# A nanobody against the helical face of a RelE/ParE toxin

A leucine on one of the target's helices lay at the heart of this binding site, in a hydrophobic patch bordered by arginines and acidic residues. The target was a type II toxin-antitoxin system RelE/ParE family toxin from Christensenella, and the binder was a nanobody. All structures and outcomes here were computational predictions, untested by experiment.

Target sequence: MGYKVRLTESARKDLRGIGDYIYFDLKEPETSRDIVQGILDSAEALRETPARHEFIDNKVLAKMGVRKQYYKNYVVFYRIIETALEVQIFAILHMRVDAKAVLIKRLK

Starting nanobody: QVQLQESGGGLVQAGGSLRLSCAVSGIPFSRTHSYWYRQAPGKQRELVAIIYILGLTLYADSAKGRFTISRDNTKNTVYLQMDNLKPEDTAVYYCNAKINGTSYWGQGTQVTVSS

Co-folded model of the target and the binder:
């Protein structure tokens, strides 16, 4: 018995943007596929033990249940919706991005 | 014993439609990333479309707006709906599934678009 993993539309757009940038702008199609696959494989693995990863290091967001998981230079931000047994991935950002404003906006 | 079986190819007039299917067995299909490639005579194999796990899709420029990749996890099948076909789409179409860093290939299905 595990959780379902779901990407919000915003998270899907984040990941499409990452993949498209590497594929078309950097002209590295294999790297693009590897990065997108790796992020999604890492996200799918959350279905087993989603509470294992730490809360984000921001008190307001952590109180809202925001957690993070890294894959290479990218961070997957998610919440656990216990009533639905769902891991909701709502942002996927490069680690150099200041995520606070983005995450707050997407939560309300 | 991983098997990928493409079907649905054939001869169609320009402007027509075809739906390709790829039935996958021997691996956990819901954890695979699925691809369609094509290869025309004398050309290099090229990507047509990807459907990753969790439903994210990517299309080559030549396929955008005309082709749709989809999957049905209950049937362990990935599809390529091809609309408004052009003679330039004539090729052998190959299904590919990737899991845990390993790729598996089907044998291909011929699509021929006549003018």
């Amino acid at each position: 018995m595990g959780y379902k993993v779901r990407l919000t539309e915003s998270a899907r757009k984040d990941l499409r943007g990452i993949g498209d940038y590497i594929y078309f702008d950097l002209k590295e199609p294999e790297t693009s596929r590897d990065i997108v696959q790796g992020i999604l494989d890492s996200a799918e693995a959350l279905r087993e033990t989603p509470a294992r990863h730490e809360f984000i290091d921001n008190k307001v967001l952590a109180k809202m249940g925001v957690r993070k998981q890294y894959y290479k230079n990218y961070v997957v931000f998610y919440r656990i919706i216990e009533t639905a047994l769902e891991v909701q991935i709502f942002a996927i950002l490069h680690m150099r991005v200041d995520a606070k404003a983005v995450l707050i906006k997407r939560l309300k | 014993q991983v098997q990928l079986q493409e079907s649905g190819g054939g001869l169609v007039q320009a402007g027509g439609s075809l739906r390709l299917s790829c039935a996958v067995s021997g691996i956990p299909f819901s954890r695979t990333h699925s691809y369609w490639y094509r290869q025309a005579p004398g050309k290099q194999r090229e990507l047509v479309a990807i459907i990753y796990i969790l439903g994210l899709t990517l299309y080559a420029d030549s396929a955008k707006g005309r082709f749709t990749i989809s999957r049905d996890n209950t049937k362990n099948t990935v599809y390529l709906q091809m609309d408004n076909l052009k003679p330039e789409d004539t090729a052998v179409y190959y299904c590919n599934a990737k899991i845990n860093g390993t790729s598996y290939w089907g044998q291909g299905t011929q699509v021929t678009v006549s003018s």

Numbering ran sequentially along each chain, without an antibody scheme. That central leucine, target Leu40, was covered by Tyr52, Ile53, Leu54 and Leu56 of the binder's CDR2 loop. From CDR1, His33 hydrogen-bonded to target Asp41, and Tyr35 to target Gln37. Each step modified the incumbent, the best design so far, and its substitutions were carried forward only if the variant ranked better.

## CDR2 and the central helix

Step 1, Tyr52→Gln/Leu58→Arg in CDR2, was predicted to bind far worse. Tyr52 had rested on target Val36, Gln37 and Leu40, while Leu58 only grazed target Asp20 and Tyr23. The variant could not be placed reliably, perhaps because a flexible amide replaced the ring's broad packing surface.

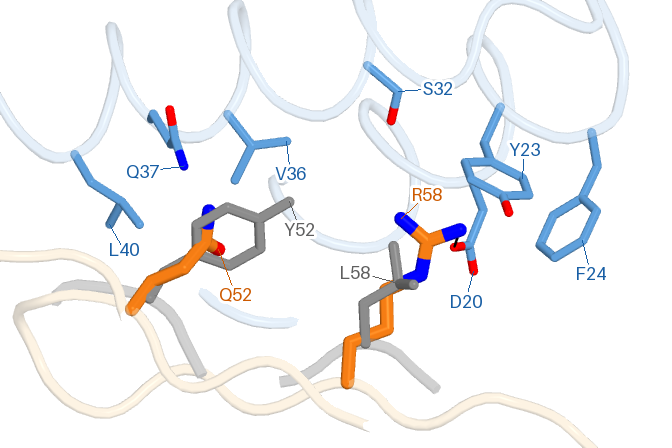
Tyr52→Gln/Leu58→Arg, with old side chains in gray, new ones in orange, and target residues including Tyr23, Val36 and Leu40 in blue. Here and below, any dashes link polar atoms that lie close in one sampled model; the text follows the consensus of the predictions, so the two can differ.

Step 2, Leu56→Val/Leu58→Thr, ranked better and became the incumbent. Val56 kept the packing against target Leu15 and Leu40 but no longer reached Arg12 and Arg16, and Thr58 made no lasting contact. Binder Gly55 gained a backbone hydrogen bond to target Arg12, while Ile53 left target Asp41 and Lys98 lost its salt bridge to target Asp34. The smaller side chains may have let the loop settle differently.

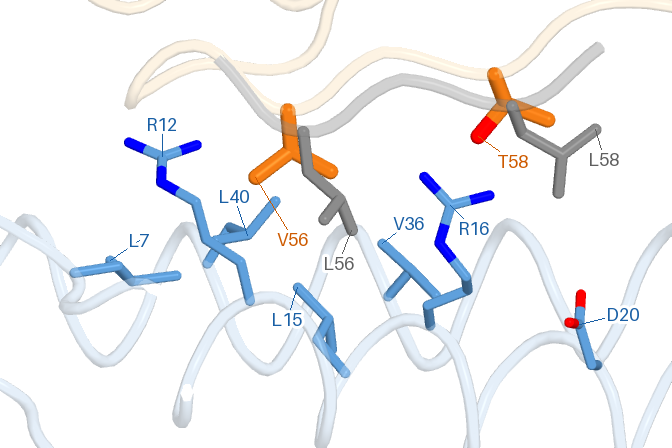
Leu56→Val/Leu58→Thr beside target Arg12, Leu15, Arg16 and Leu40.

For step 3, Tyr35→Thr/Tyr52→Gly, the predicted effect was strongly negative. No dependable binding mode emerged. Threonine was probably too short to reproduce the hydrogen bond from Tyr35 to target Gln37, and glycine offered no side chain to cover the helix.

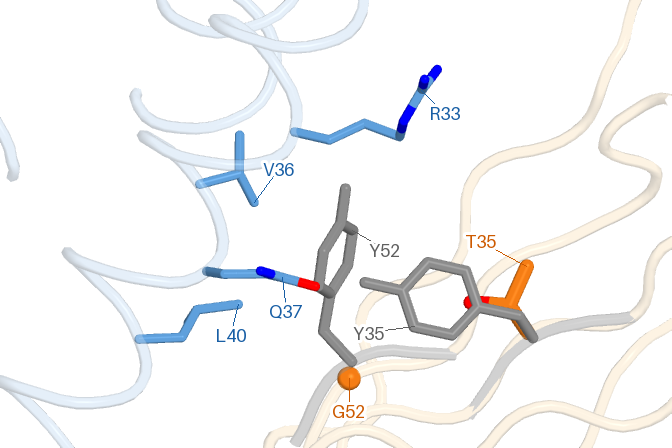
Tyr35→Thr/Tyr52→Gly laid onto the earlier design's pose, with target Val36, Gln37 and Leu40.

Step 4 combined Tyr52→Asn/Lys98→Ser, and predicted binding was much weaker. The complex had no well-defined arrangement. Since Lys98 in CDR3 had only brushed target Asp34 and Gln37, the missing tyrosine was the likelier cause.

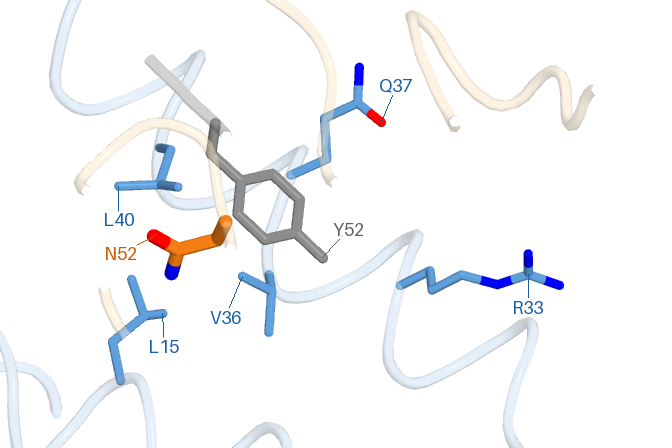
Tyr52→Asn facing target Val36, Gln37 and Leu40.

## The hydrophobic patch and its arginine border

Step 5, Val56→Phe/Thr57→Ile, was predicted to be beneficial, and both substitutions were kept. Phe56 added target Arg16 and Val36 to the Leu15 and Leu40 that valine had touched. Ile57 made a backbone hydrogen bond to target Arg16, where threonine had made no stable contact, and binder Ile53 regained target Asp41. The ring plausibly filled the patch more completely, although either substitution could have contributed.

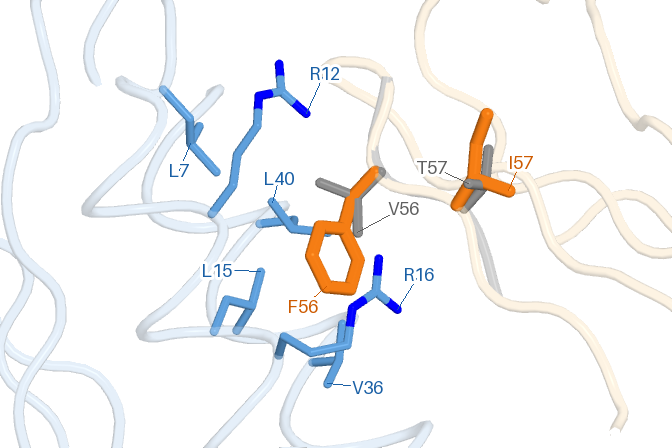
Val56→Phe/Thr57→Ile with target Leu15, Arg16, Val36 and Leu40.

In step 6, Tyr52→Met/Thr58→Ile ranked worse. Methionine met the same target residues as tyrosine, and Ile58 lost threonine's faint touch on target Arg16. A flexible hydrophobic chain may have been only a partial substitute for a flat ring.

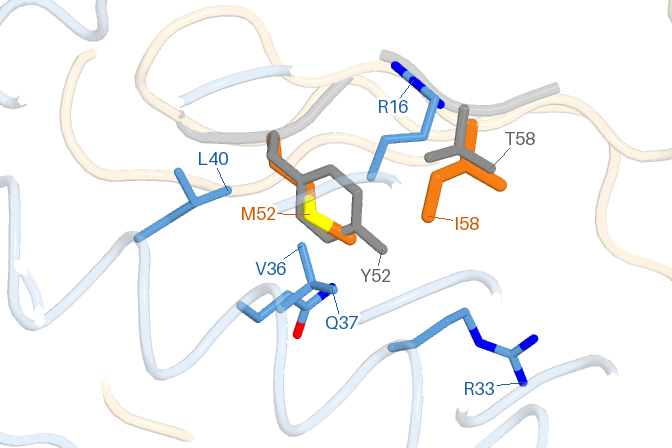
Tyr52→Met/Thr58→Ile near target Arg16, Val36, Gln37 and Leu40.

Step 7, Tyr35→His/Leu54→Tyr, was predicted to bind worse. Tyr54 preserved leucine's packing on target Val5, Leu7 and Leu40 and its backbone bond to Arg12, and added a hydrogen bond to target Glu44, which also formed a salt bridge with binder Arg31. However, His35 scarcely reached target Gln37, Ile53 left target Asp41, and Phe56 exchanged target Val36 for Leu7. The new polar contacts apparently did not repay those losses.

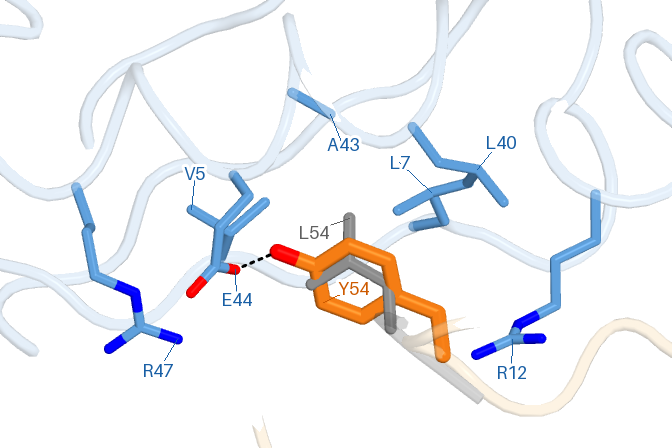
Leu54→Tyr among target Val5, Leu7, Leu40 and Glu44.

With Tyr52→Gln/Leu54→Ala in step 8, predicted binding was far weaker. The nanobody had no convincing placement. Both substitutions removed hydrophobic surface that had covered target Leu40, and alanine probably fell short of the target's strand residues Val5 and Leu7.

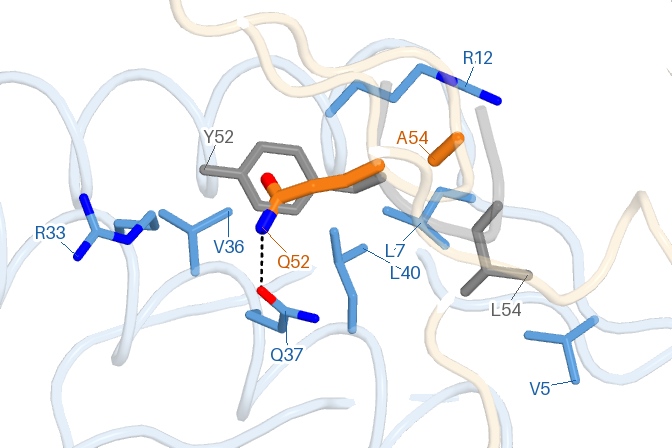
Tyr52→Gln/Leu54→Ala with target Val5, Leu7, Val36 and Leu40.

Step 9, Tyr52→Phe/Phe56→Glu, was predicted to be strongly deleterious. Phe52 retained tyrosine's contacts. Glu56 formed salt bridges with target Arg12 and Arg16, but lost Val36 while still lying against Leu15 and Leu40. Binder Ile57 lost its backbone bond, and His33 replaced Ile53 in packing against target Asp41. Placing a carboxylate against leucines likely cost more than the salt bridges returned.

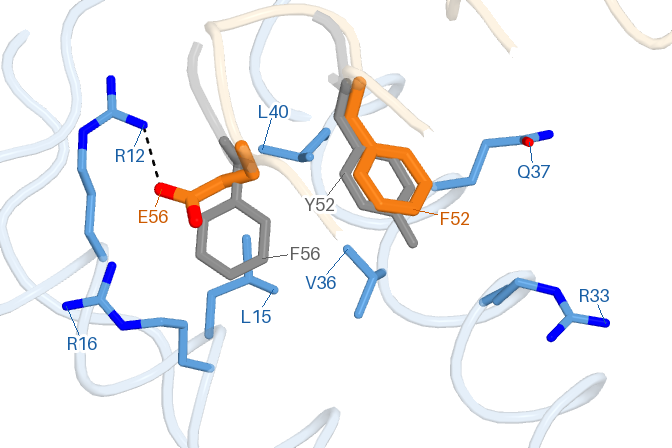
Tyr52→Phe/Phe56→Glu beside target Arg12, Leu15, Arg16 and Leu40.

## The CDR1 and CDR3 periphery

Step 10, Thr32→Ser/Thr102→Gly, was predicted to bind better and became the incumbent. Neither position, in CDR1 and CDR3 respectively, touched the target consistently before or after, and binder Ile53 lost its contact with target Asp41. The contacts did not explain the gain.

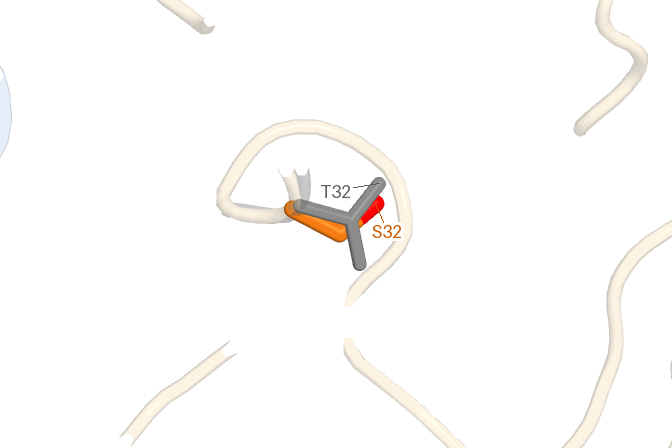
Thr32→Ser, with no target residue close enough to be drawn.

Step 11, Ser34→Ile/Ile99→Tyr in the same loops, was predicted to be about neutral and was not kept. Neither the old side chains nor their bulkier replacements engaged the target steadily.

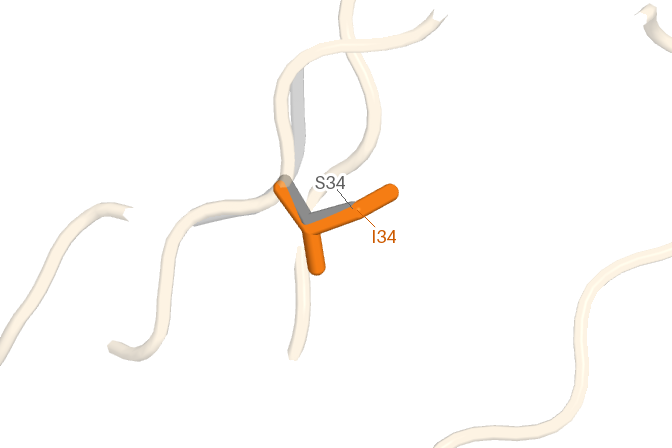
Ser34→Ile, with no target residue within drawing distance.

## The CDR2 core and its polar neighbours

Step 12, His33→Phe/Phe56→Leu, ranked far worse. Phe33 lay against target Arg33 and Gln37 but could not make histidine's hydrogen bond to Asp41. Leu56 gave up target Arg16 and Val36 and picked up Arg12. Binder Tyr35 lost its bond to target Gln37, and Tyr52 its packing there. New contacts from binder Tyr35 and Tyr37 to target Arg33, and from binder Leu47 to target Tyr23, suggested a shifted fit.

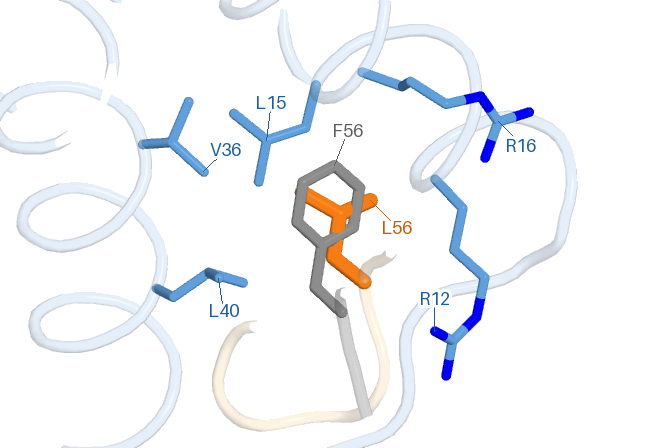
Phe56→Leu with target Arg12, Leu15, Arg16, Val36 and Leu40.

In step 13, Tyr52→Asn/Ile53→Gly had a strongly negative predicted effect. The binding geometry became uncertain. Ile53 had leaned on target Leu40 and Glu44, so shrinking it along with Tyr52 presumably uncovered much of that helix.

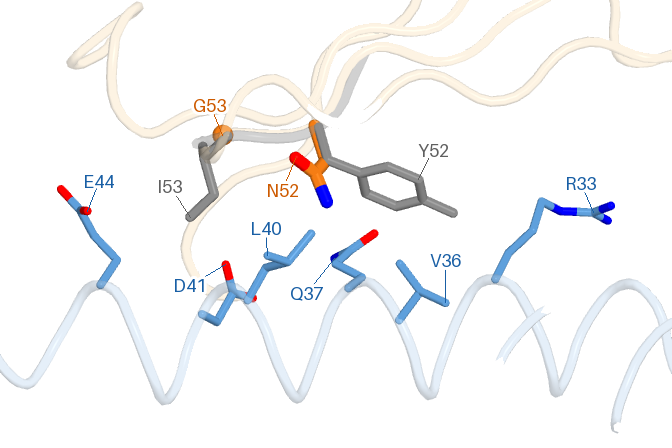
Tyr52→Asn/Ile53→Gly laid onto the earlier design's pose, with target Val36, Leu40 and Glu44.

Step 14, Phe56→Ser/Ile57→Arg, was predicted to bind much worse. No reliable complex was found. Serine was probably too small and polar for the patch that Phe56 had filled, and the new arginine may have been repelled by target Arg16, the backbone partner of Ile57.

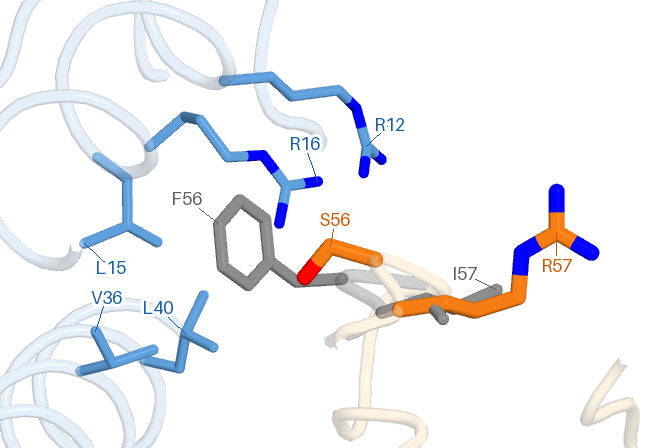
Phe56→Ser/Ile57→Arg laid onto the earlier design's pose, with target Leu15, Arg16 and Leu40.

After Arg31→Lys/Phe56→Trp in step 15, predicted binding was far weaker. Binder position 31 stayed marginal, grazing target Glu48 but no longer Glu44. Trp56 traded target Val36 for Arg12, binder Leu54 lost target Leu7, and both Leu54 and Gly55 lost their backbone bonds to target Arg12. The larger indole seemed to push the loop out of position.

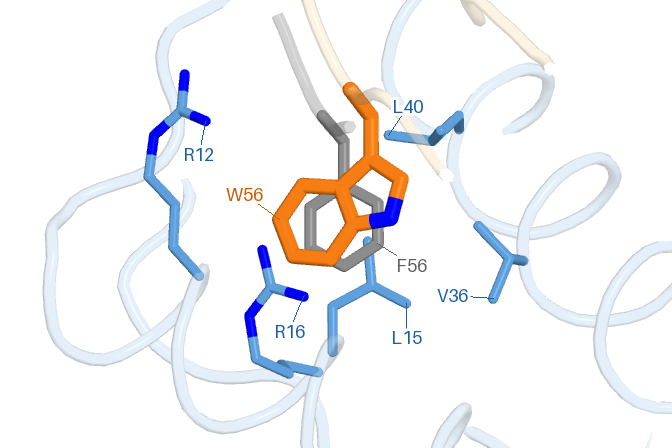
Phe56→Trp among target Arg12, Leu15, Arg16 and Leu40.

Step 16, His33→Phe/Tyr35→Phe, was predicted to be highly deleterious. Both new rings rested against target Arg33, and Phe33 still touched target Gln37, but the hydrogen bonds to target Asp41 and Gln37 were gone. Binder Ile53 regained target Asp41, and Lys98 its salt bridge to target Asp34, without compensating. This edge of the site appeared to need polar partners.

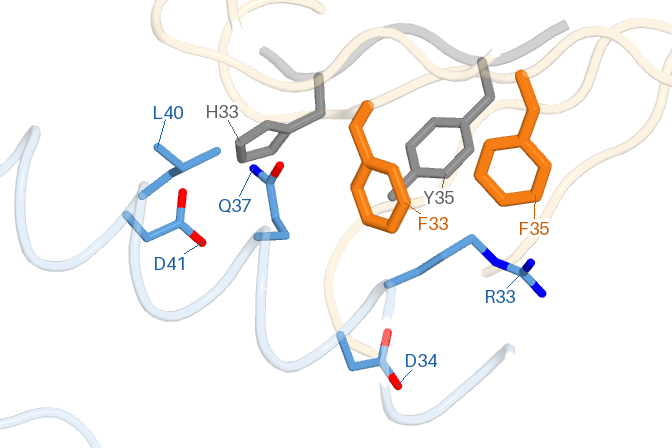
His33→Phe/Tyr35→Phe facing target Arg33, Gln37 and Asp41.

Step 17, Tyr52→Val/Gly55→Asp, ranked much worse. The nanobody's position was unresolved. Valine probably lacked the reach of tyrosine, and aspartate may have disfavoured the backbone shape that let Gly55 bond to target Arg12.

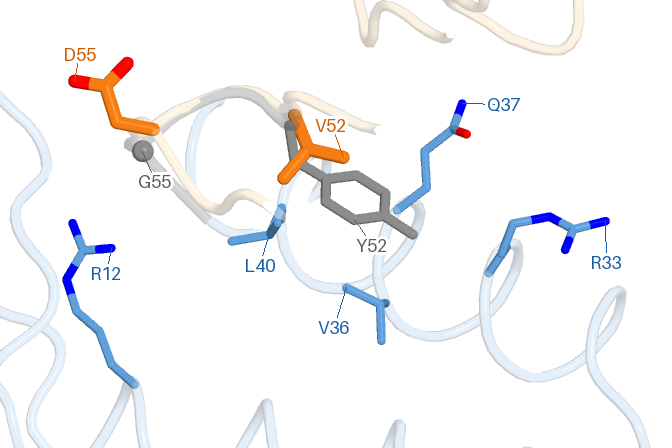
Tyr52→Val/Gly55→Asp near target Arg12, Val36, Gln37 and Leu40.

For step 18, Tyr52→His/Phe56→Asn, the predicted effect was sharply negative. No trustworthy pose remained. Both original rings had covered target Val36 and Leu40, which smaller, more polar side chains were unlikely to shield as well.

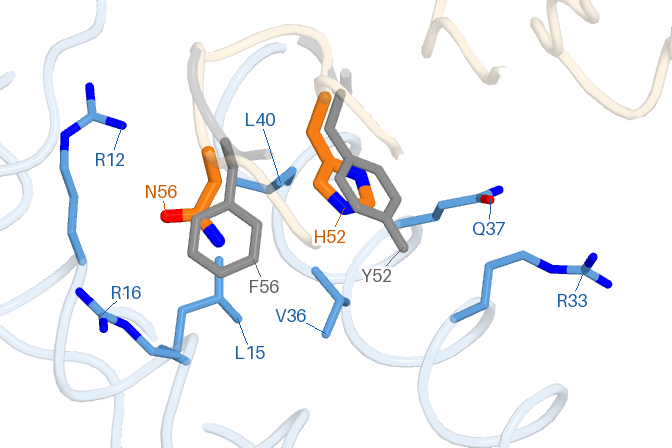
Tyr52→His/Phe56→Asn with target Leu15, Val36, Gln37 and Leu40.

Step 19, Leu54→Asp/Phe56→Trp, was predicted to bind far worse. The variant found no clear seat on the target. In the incumbent's arrangement, aspartate would have put a charge against target Val5, Leu7 and Leu40, and tryptophan may again have crowded the loop.

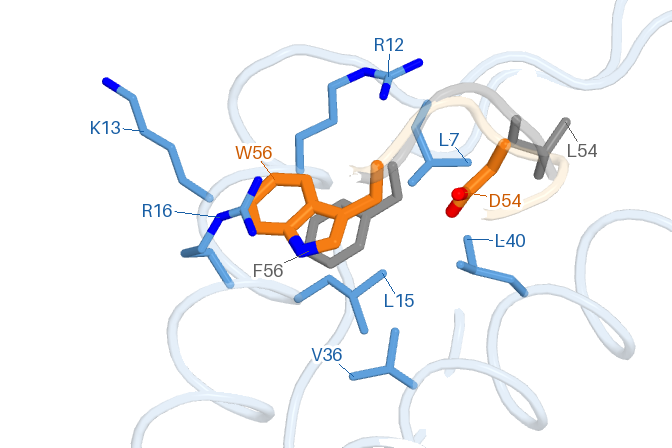
Leu54→Asp/Phe56→Trp laid onto the earlier design's pose, with target Leu7, Arg12, Leu15 and Leu40.

## The whole interface

The best design was the one from step 10, which differed from the start by Thr32→Ser/Leu56→Phe/Thr57→Ile/Leu58→Thr/Thr102→Gly. It ranked far better than the starting nanobody, and its interface was predicted with confidence.

Final nanobody: QVQLQESGGGLVQAGGSLRLSCAVSGIPFSRSHSYWYRQAPGKQRELVAIIYILGFITYADSAKGRFTISRDNTKNTVYLQMDNLKPEDTAVYYCNAKINGGSYWGQGTQVTVSS

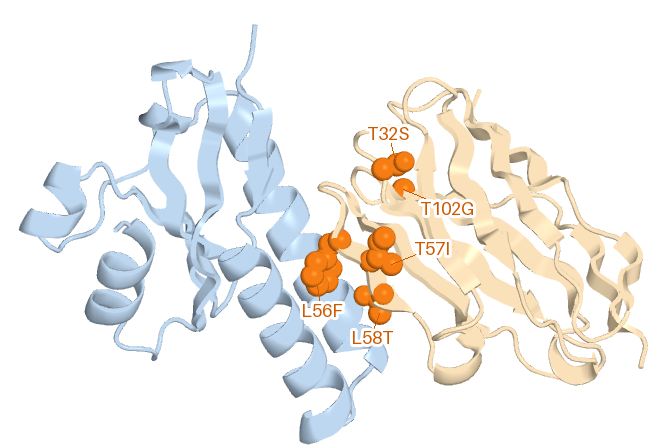
The final complex, with the target in pale blue, the binder in pale orange, and side chains that differ from the start as orange spheres.

The predictions favoured a hydrophobic CDR2 gathered around target Leu40. Binder Tyr52 covered target Val36 and Gln37, Ile53 extended toward target Glu44, Leu54 reached target Val5 and Leu7, and Phe56 spanned target Leu15 and Val36. Around this core, the backbones of binder residues 54, 55 and 57 bonded to target Arg12 and Arg16, while binder His33 and Tyr35 supplied polar partners for target Asp41 and Gln37.

Because substitutions always came in pairs, preferences at single positions remained inferences. On that footing, the predictions favoured a binder with tyrosine at 52, aliphatic side chains at 53 and 54, glycine at 55, phenylalanine at 56, and hydrogen-bonding side chains at 33 and 35. They argued against small or strongly polar replacements in the core, tryptophan at 56, and salt bridges gained by placing a charge on the hydrophobic patch.